A single leucine, set on a helix of Endodeoxyribonuclease I among positively charged side chains, lies at the center of the site addressed here by a 65-residue minibinder. All structures and all changes in binding described below come from computation, and none has been confirmed by measurement.

Target sequence: MAIKPKSTQMFRQKFKRVQISKSVFLKSGLEEVVYNCLNKNKCTFVYEGIKITFTSPEQKKTYTPDFPVSNSNIIIETKGQFNSADRKKMKLIKLQNPKLDIRFIFSNSKSKIGKKSKTTYGKWCEMFGFKYHCVQSTKKEIPDEWLKEIKEIQNGKTRN

Starting binder sequence: MEEIIKKLSKVLNKKQKKEFDKIIKSGPSLESLLQLFIKIIFEIDDDFITEEYVEAFRLFTKAAQ

A model of the two together, with the target as the first chain:
Amino acid sequence: MAIKPKSTQMFRQKFKRVQISKSVFLKSGLEEVVYNCLNKNKCTFVYEGIKITFTSPEQKKTYTPDFPVSNSNIIIETKGQFNSADRKKMKLIKLQNPKLDIRFIFSNSKSKIGKKSKTTYGKWCEMFGFKYHCVQSTKKEIPDEWLKEIKEIQNGKTRN
Amino acid sequence: MEEIIKKLSKVLNKKQKKEFDKIIKSGPSLESLLQLFIKIIFEIDDDFITEEYVEAFRLFTKAAQ
């Protein structure tokens, strides 16, 4: 009978939901632009198609990446808001799955992690070893370097 | 592993220090130190970040490669 927090649902409703197929719905407009960019560049991925385990002190949990890139350890995550719970979760995931190459695409990477903090989302990523990209400041959905890297991996030259 | 122990020792509260000392006394392993660090991450306020904490995180992720 628990009701999800209205702030979470309202935040998601700021972005138009997009149905891509009968069984696939994208959760936000940011996901749509990243989805289309990957497809346009012929990068292969499986939207929310894998589960990765990690442990919190109370229970074993699973993580469903937004865009796990096929035949690679690259995971692309989109974030409009990157709150304390999100950051704690991602640290635990990386710590327990350190071979994953988790990269964030932010609407705005210059947002602060807290109102009294000088640390931006971008700086936080630098501290904890996550690659990141900012859509707002670059006007690019995904860095050209990342797309080139993914395409080189997926052209079958090297398997892990 | 010695560097991980050093950095981890600087990010403990009183309860965590007791657990840390028990691990050291019984023969530390990367796994036992990792389990302690997971608990520290769970308890720490993410808005309050120290150099020792970030260095410990980086050392753990490097050691697992």

The leucine is target L95, initially covered by binder L34 and F37 from helix 3 and F57, F60 and T61 from helix 4. The loop between these helices reaches target R87, K91, W124, M127 and F128. Each trial makes one or more swaps in the template, the best design so far, and is judged against it.

In trial 1, the I41->D variant of the template is predicted to be a weaker binder of the target. Binder I41, in helix 3, rests against target K91 and L92. Aspartate trades this packing for a salt bridge to K91, and the hydrogen bond from binder D46 to target W124 is among the contacts lost elsewhere. The new charge pair probably fails to repay the cost of placing a carboxylate in nonpolar surroundings.

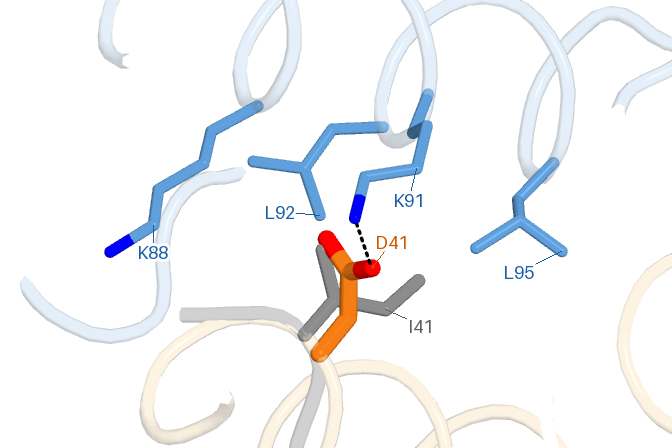
The I41->D swap, with the old side chain in gray, the new one in orange and target K88, K91, L92 and L95 in blue. Dashes in these pictures mark polar contacts in a single prediction; only those that persist from model to model count as bonds in the text.

For the I41->V variant of trial 2, the predicted strength of binding grows. Valine keeps the contacts with target K91 and L92 and adds L95, while binder I44 gains a backbone hydrogen bond to target K88. Removing one carbon while keeping a branched, nonpolar shape may let helix 3 settle more comfortably. This design becomes the template.

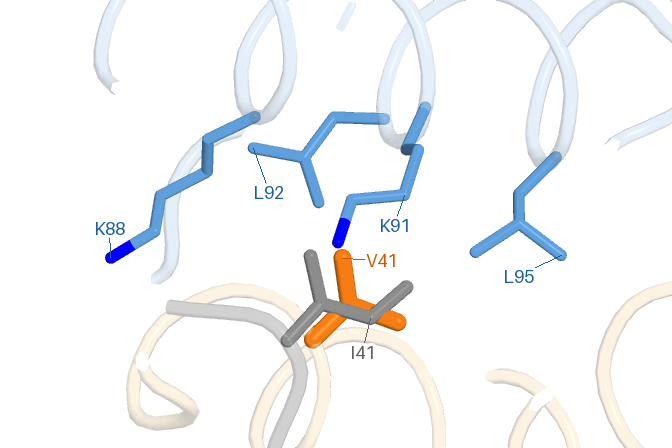
The I41->V swap beside target K88, K91, L92 and L95.

Swapped into the template in trial 3, D46->W and R58->V severely impair modelled binding. In the binder loop, D46 forms salt bridges with target R87 and K91, whereas tryptophan only leans on S84. In helix 4, R58 hydrogen-bonds to the backbone of target E126 and M127, whereas valine scarcely reaches M127. Both swaps remove polar anchors, so either or both could account for the loss.

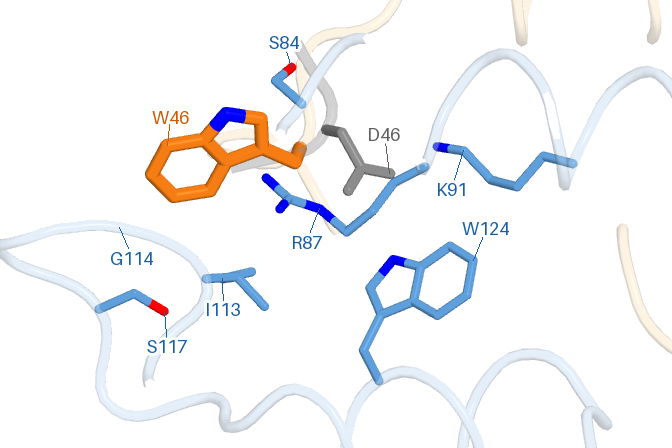
The D46->W swap among target residues including S84, R87, K91 and W124.

In the I38->S, V41->W and F57->S variant of trial 4, the binder's computed hold on the target is much weaker. Binder S38 hydrogen-bonds to target Q96, where isoleucine had packed. Binder F57 spans target K91, K94, L95 and F128, but serine only grazes L95. The bulky W41 reaches target F128, the binder shifts position, and its backbone hydrogen bonds to target K88 disappear. Adding bulk on one helix apparently does not make up for removing it from the other, although the swaps cannot be judged separately.

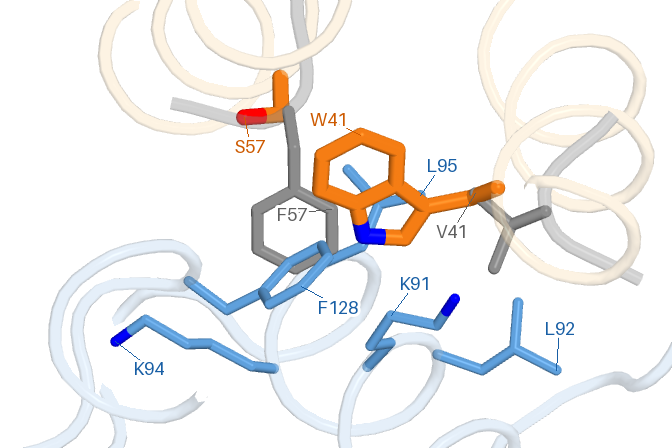
The V41->W and F57->S swaps with target K91, L92, K94, L95 and F128.

The prediction for trial 5, F60->W with A64->L, is that binding is down. Both positions lie late in helix 4, where tryptophan meets target L95 more fully than phenylalanine does and leucine retains alanine's contact with target P98. Further off, binder V41 loses target L95 and binder I44 loses its backbone bond to target K88. The larger side chains may disturb the seating of helix 3, but the mixed contacts give no firm explanation.

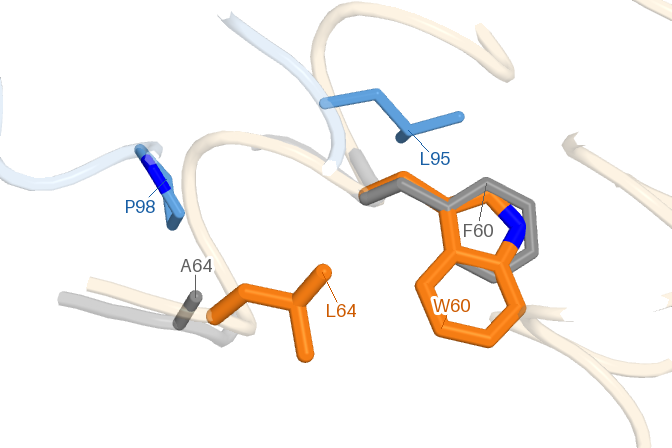
The A64->L and F60->W swaps near target L95 and P98.

Against the template, the trial 6 combination of R58->Y, F60->H and A64->R is expected to lose on binding by a wide margin. The original helix 4 residues bond to the backbone of target E126 and M127, brush L95 and touch P98, respectively. The variant cannot be placed reliably on the target, so there are no new contacts from which to assign a cause.

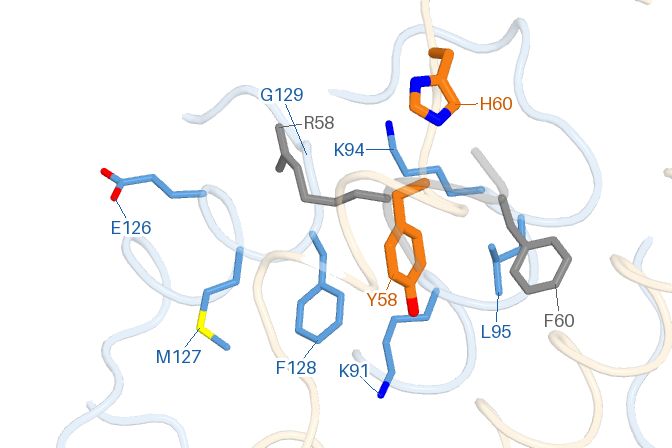
The R58->Y and F60->H swaps, shown with target residues including L95, E126, M127 and F128.

With F42->V and F57->H, the trial 7 variant is predicted to be a weaker binder. In helix 3, V42 preserves the backbone hydrogen bond to target K88 and contacts target L92 instead of S56 and P57. Binder H57 keeps the partners of the phenylalanine and adds a hydrogen bond to the backbone of target K91, though binder V41 slips off target L95. A smaller, more polar ring may cover this nonpolar patch less well, but the valine could also contribute.

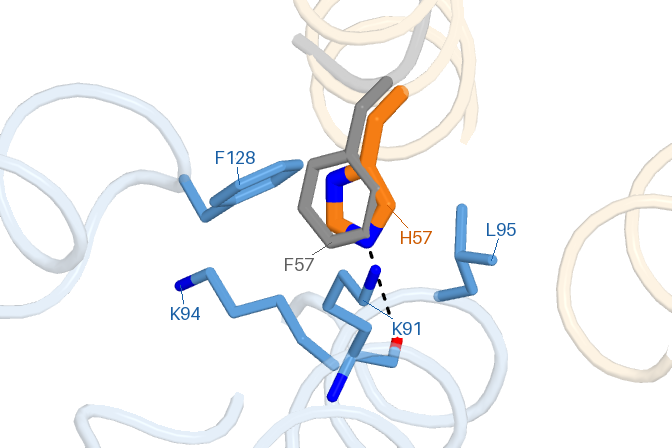
The F57->H swap facing target K91, K94, L95 and F128.

For trial 8, which combines F42->Y, F57->R and A64->G, the computed strength of binding shrinks sharply. Binder R57 touches target F128 and bonds to the K91 backbone, but no longer covers K94 or L95. Binder Y42 lies against target P57 and K88 without the former backbone bond, and G64 hardly meets target P98. Binder I44 and Y53 also lose their hydrogen bonds. A positive charge among the target's lysines is a plausible liability, though it is not tested alone.

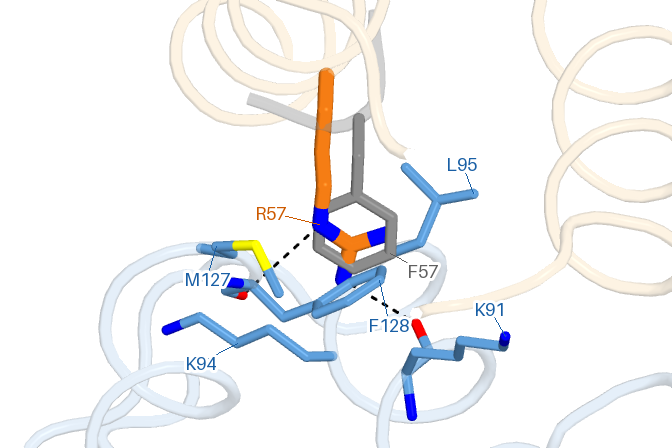
The F57->R swap with target K91, K94, L95, M127 and F128.

Introduced alone in trial 9, F57->Y does not appreciably alter predicted binding. Tyrosine still covers target K91, L95 and F128, giving up K94 while gaining a hydrogen bond to the K91 backbone. The six-membered aromatic ring seems to supply what matters here, with no net benefit from the hydroxyl. The template keeps F57.

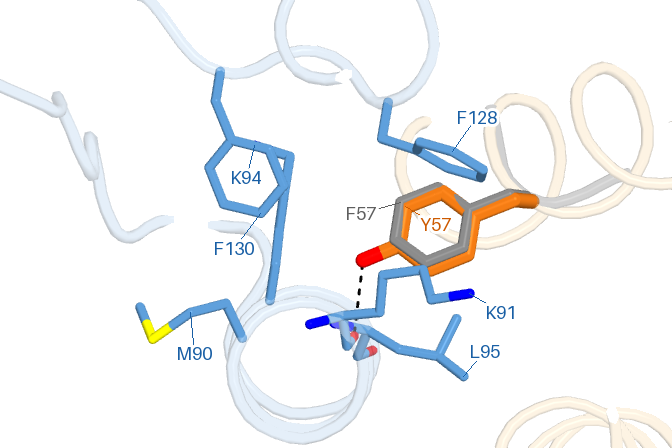
The F57->Y swap amid target M90, K91, K94, L95, F128 and F130.

In the F37->H variant of trial 10, the binder's modelled hold on the target is essentially unchanged. This helix 3 residue contacts only target L95, whether as phenylalanine or as histidine. Such a limited role may explain why a more polar ring is tolerated. The swap is not carried forward.

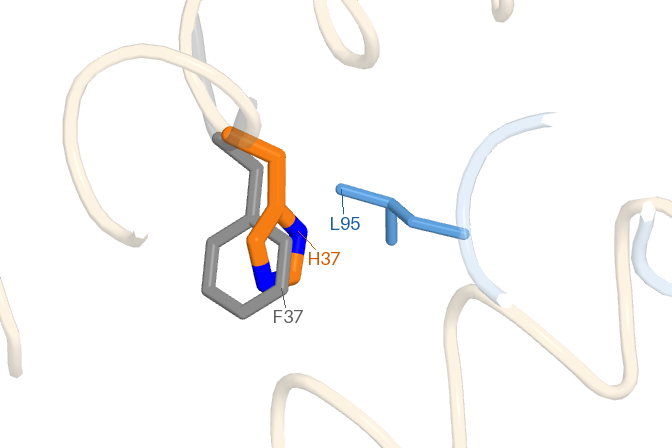
The F37->H swap next to target L95.

For R58->H with Q65->L in trial 11, the computed call is that binding is down. Arginine bonds to the backbone of both target E126 and M127, whereas the shorter histidine keeps only the M127 bond and touches F128. At the binder's C-terminus, leucine adds packing against target P98 and K99, while binder I44 loses its bond to target K88. The terminal packing may be too little to offset the lost hydrogen bonds.

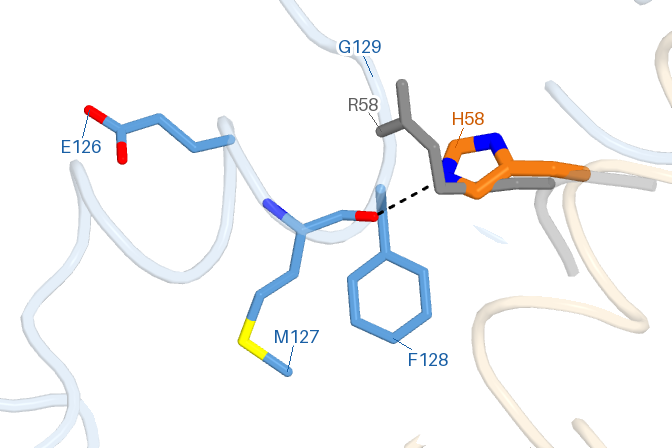
The R58->H swap alongside target E126, M127, F128 and G129.

Against the template, the trial 12 pair F42->T and A64->N likely wins on predicted binding. Threonine sheds the ring's contacts with target S56 and P57 but maintains the backbone hydrogen bond to K88. Asparagine stays against target P98 and adds a hydrogen bond to the L95 backbone, and binder Q65 now also rests on P98. Better fastening of the end of helix 4, less bulk at position 42, or both could be responsible. Both swaps enter the template.

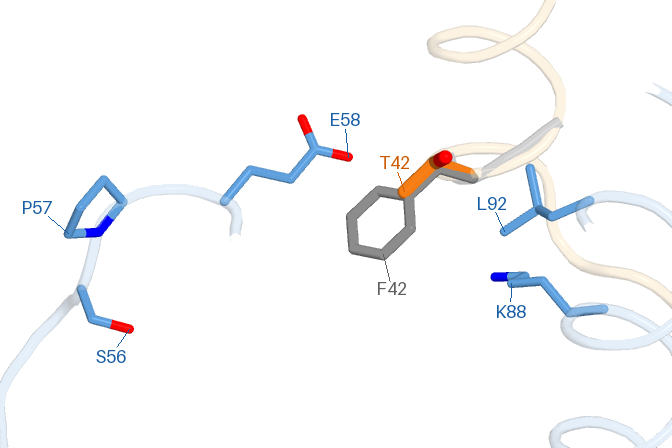
The F42->T swap with target S56, P57, E58, K88 and L92.

Carrying L34->F, I44->Y and T61->V, the trial 13 variant is predicted to be a stronger binder. In helix 3, L34 only skims target L95, whereas phenylalanine lies against both L95 and Q96. In helix 4, valine keeps threonine's contacts with target K94 and L95 while replacing a hydroxyl with a methyl group. Loop residue Y44 loses the backbone bond to target K88 and finds no lasting partner, and binder D47 loses its salt bridge to target R87. Fuller nonpolar burial of L95 plausibly outweighs these losses, though no swap is isolated. All three are carried forward.

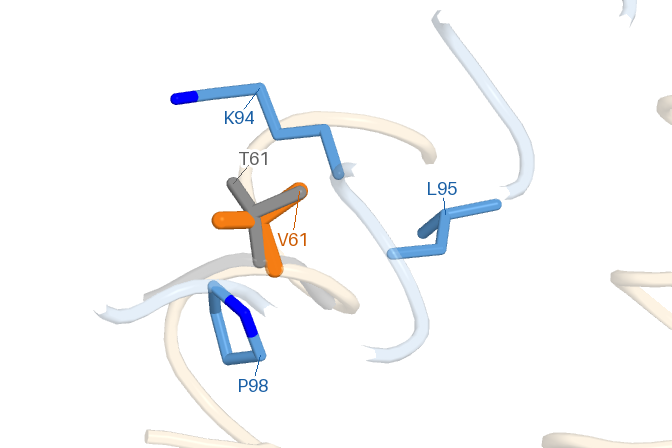
The T61->V swap near target K94, L95 and P98.

For the I38->M and Y53->E variant of trial 14, the expected strength of binding falls steeply. Binder I38 sits against target L92, L95 and Q96, but methionine contacts F128 instead. In helix 4, Y53 hydrogen-bonds to target K91 and packs against F128, while glutamate makes no consistent contact despite the positive charges in the site. The loss of packing from both helices is the likely cause.

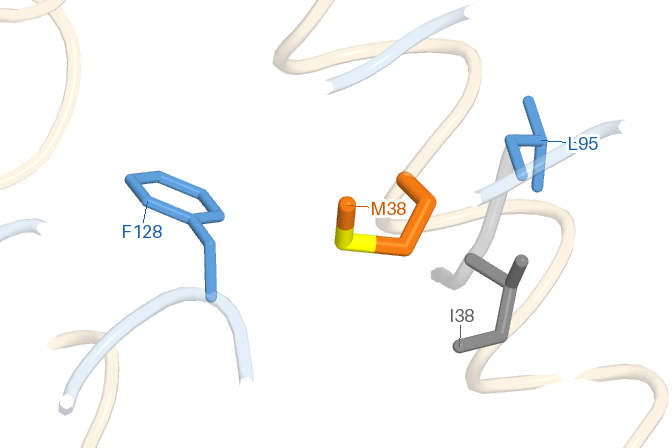
The I38->M swap with target L95 and F128, the old binder overlaid on the new pose.

Swapped into the template in trial 15, D46->E leaves computed binding about the same. Glutamate reproduces the salt bridges to target R87 and K91 and the hydrogen bond to W124, and adds some packing on that tryptophan. The loop can apparently absorb an extra methylene while presenting the carboxylate to the same partners. The template retains D46.

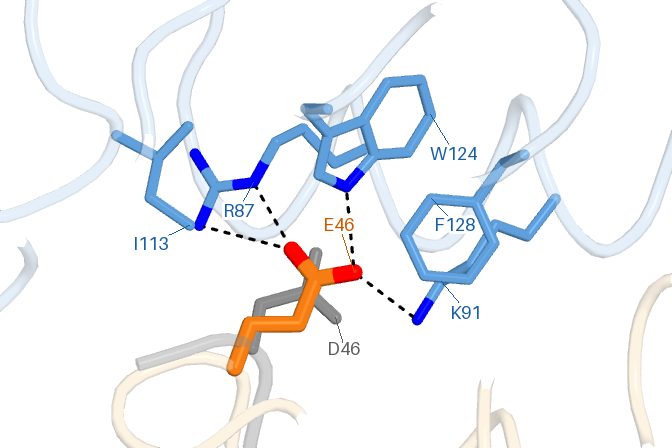
The D46->E swap among target R87, K91, I113, W124 and F128.

In the V54->Y variant of trial 16, the binder's predicted hold is effectively unchanged. Valine and tyrosine both reach target M127 and F128 from helix 4. The larger ring finds no new partner, which suggests that the position has spare room but little to gain from filling it. V54 stays.

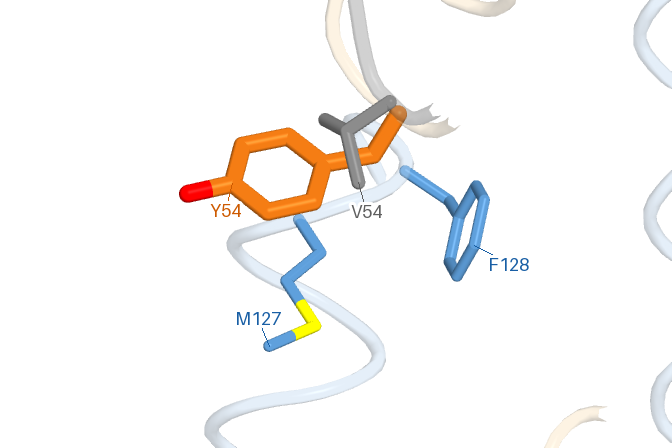
The V54->Y swap against target M127 and F128.

The prediction for trial 17, V41->T with T42->D, is that binding is roughly flat. Threonine, close to valine in shape, keeps the contacts with target K91, L92 and L95. Aspartate preserves the contact with target P57 and the backbone bond to K88, and adds a salt bridge to that lysine, while binder Y53 loses its hydrogen bond to target K91. These changes may cancel or may each be small. Neither swap is adopted.

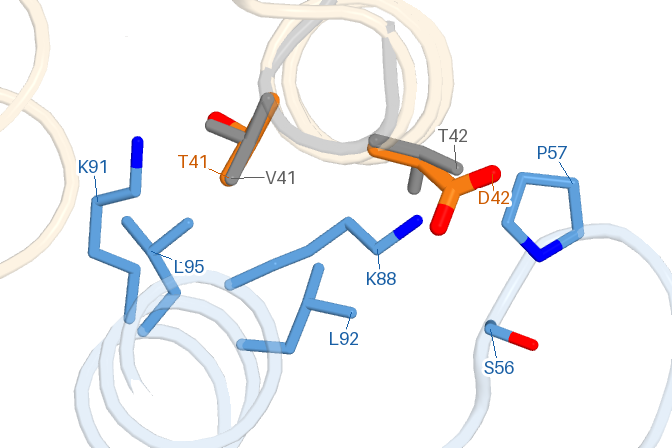
The V41->T and T42->D swaps with target S56, P57, K88, K91, L92 and L95.

The best design overall is that of trial 13, which is predicted to bind far better than the starting binder. It carries L34->F, I41->V, F42->T, I44->Y, T61->V and A64->N.

Final binder sequence: MEEIIKKLSKVLNKKQKKEFDKIIKSGPSLESLFQLFIKIVTEYDDDFITEEYVEAFRLFVKANQ

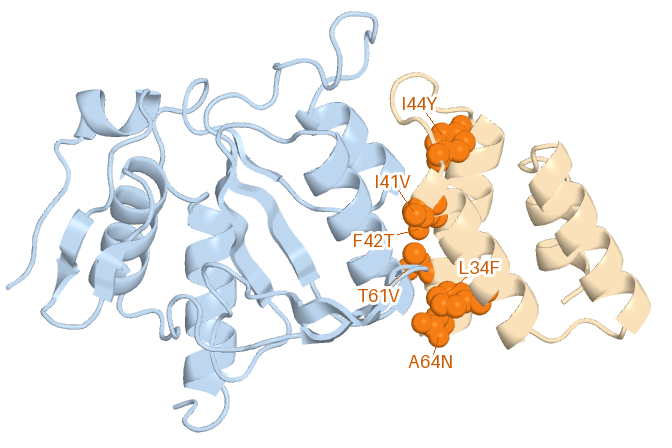
The final complex, with the target in pale blue, the binder in pale orange and side chains that differ from the start as orange spheres.

The predictions favor a binder that encloses target L95 and its neighbors in closely fitted, mostly nonpolar side chains, here F34, F37, I38, V41, F57 and V61. Binder position 41 suits a small branched residue, with valine the only swap to help on its own, and position 57 suits phenylalanine or tyrosine. Binder I49, Y53 and V54 extend this packing over the patch formed by target M127 and F128. Around the core, the favored design has a carboxylate at 46 for target R87, K91 and W124, and an arginine at 58 for the backbone of target E126 and M127. Threonine at 42 and asparagine at 64, favored as a pair, hydrogen-bond to target K88 and L95, while binder positions 37 and 54 allow some latitude.

The predictions disfavor aspartate at binder position 41. On the less direct evidence of combined swaps, they also disfavor great bulk at 41, small or strongly polar residues at 57, enlarging 60 and 64 together, replacing I38 and Y53 together, and giving up the acid at 46 or the arginine at 58. An added hydrogen bond or salt bridge is not expected to improve binding to this target when it comes at the expense of core packing.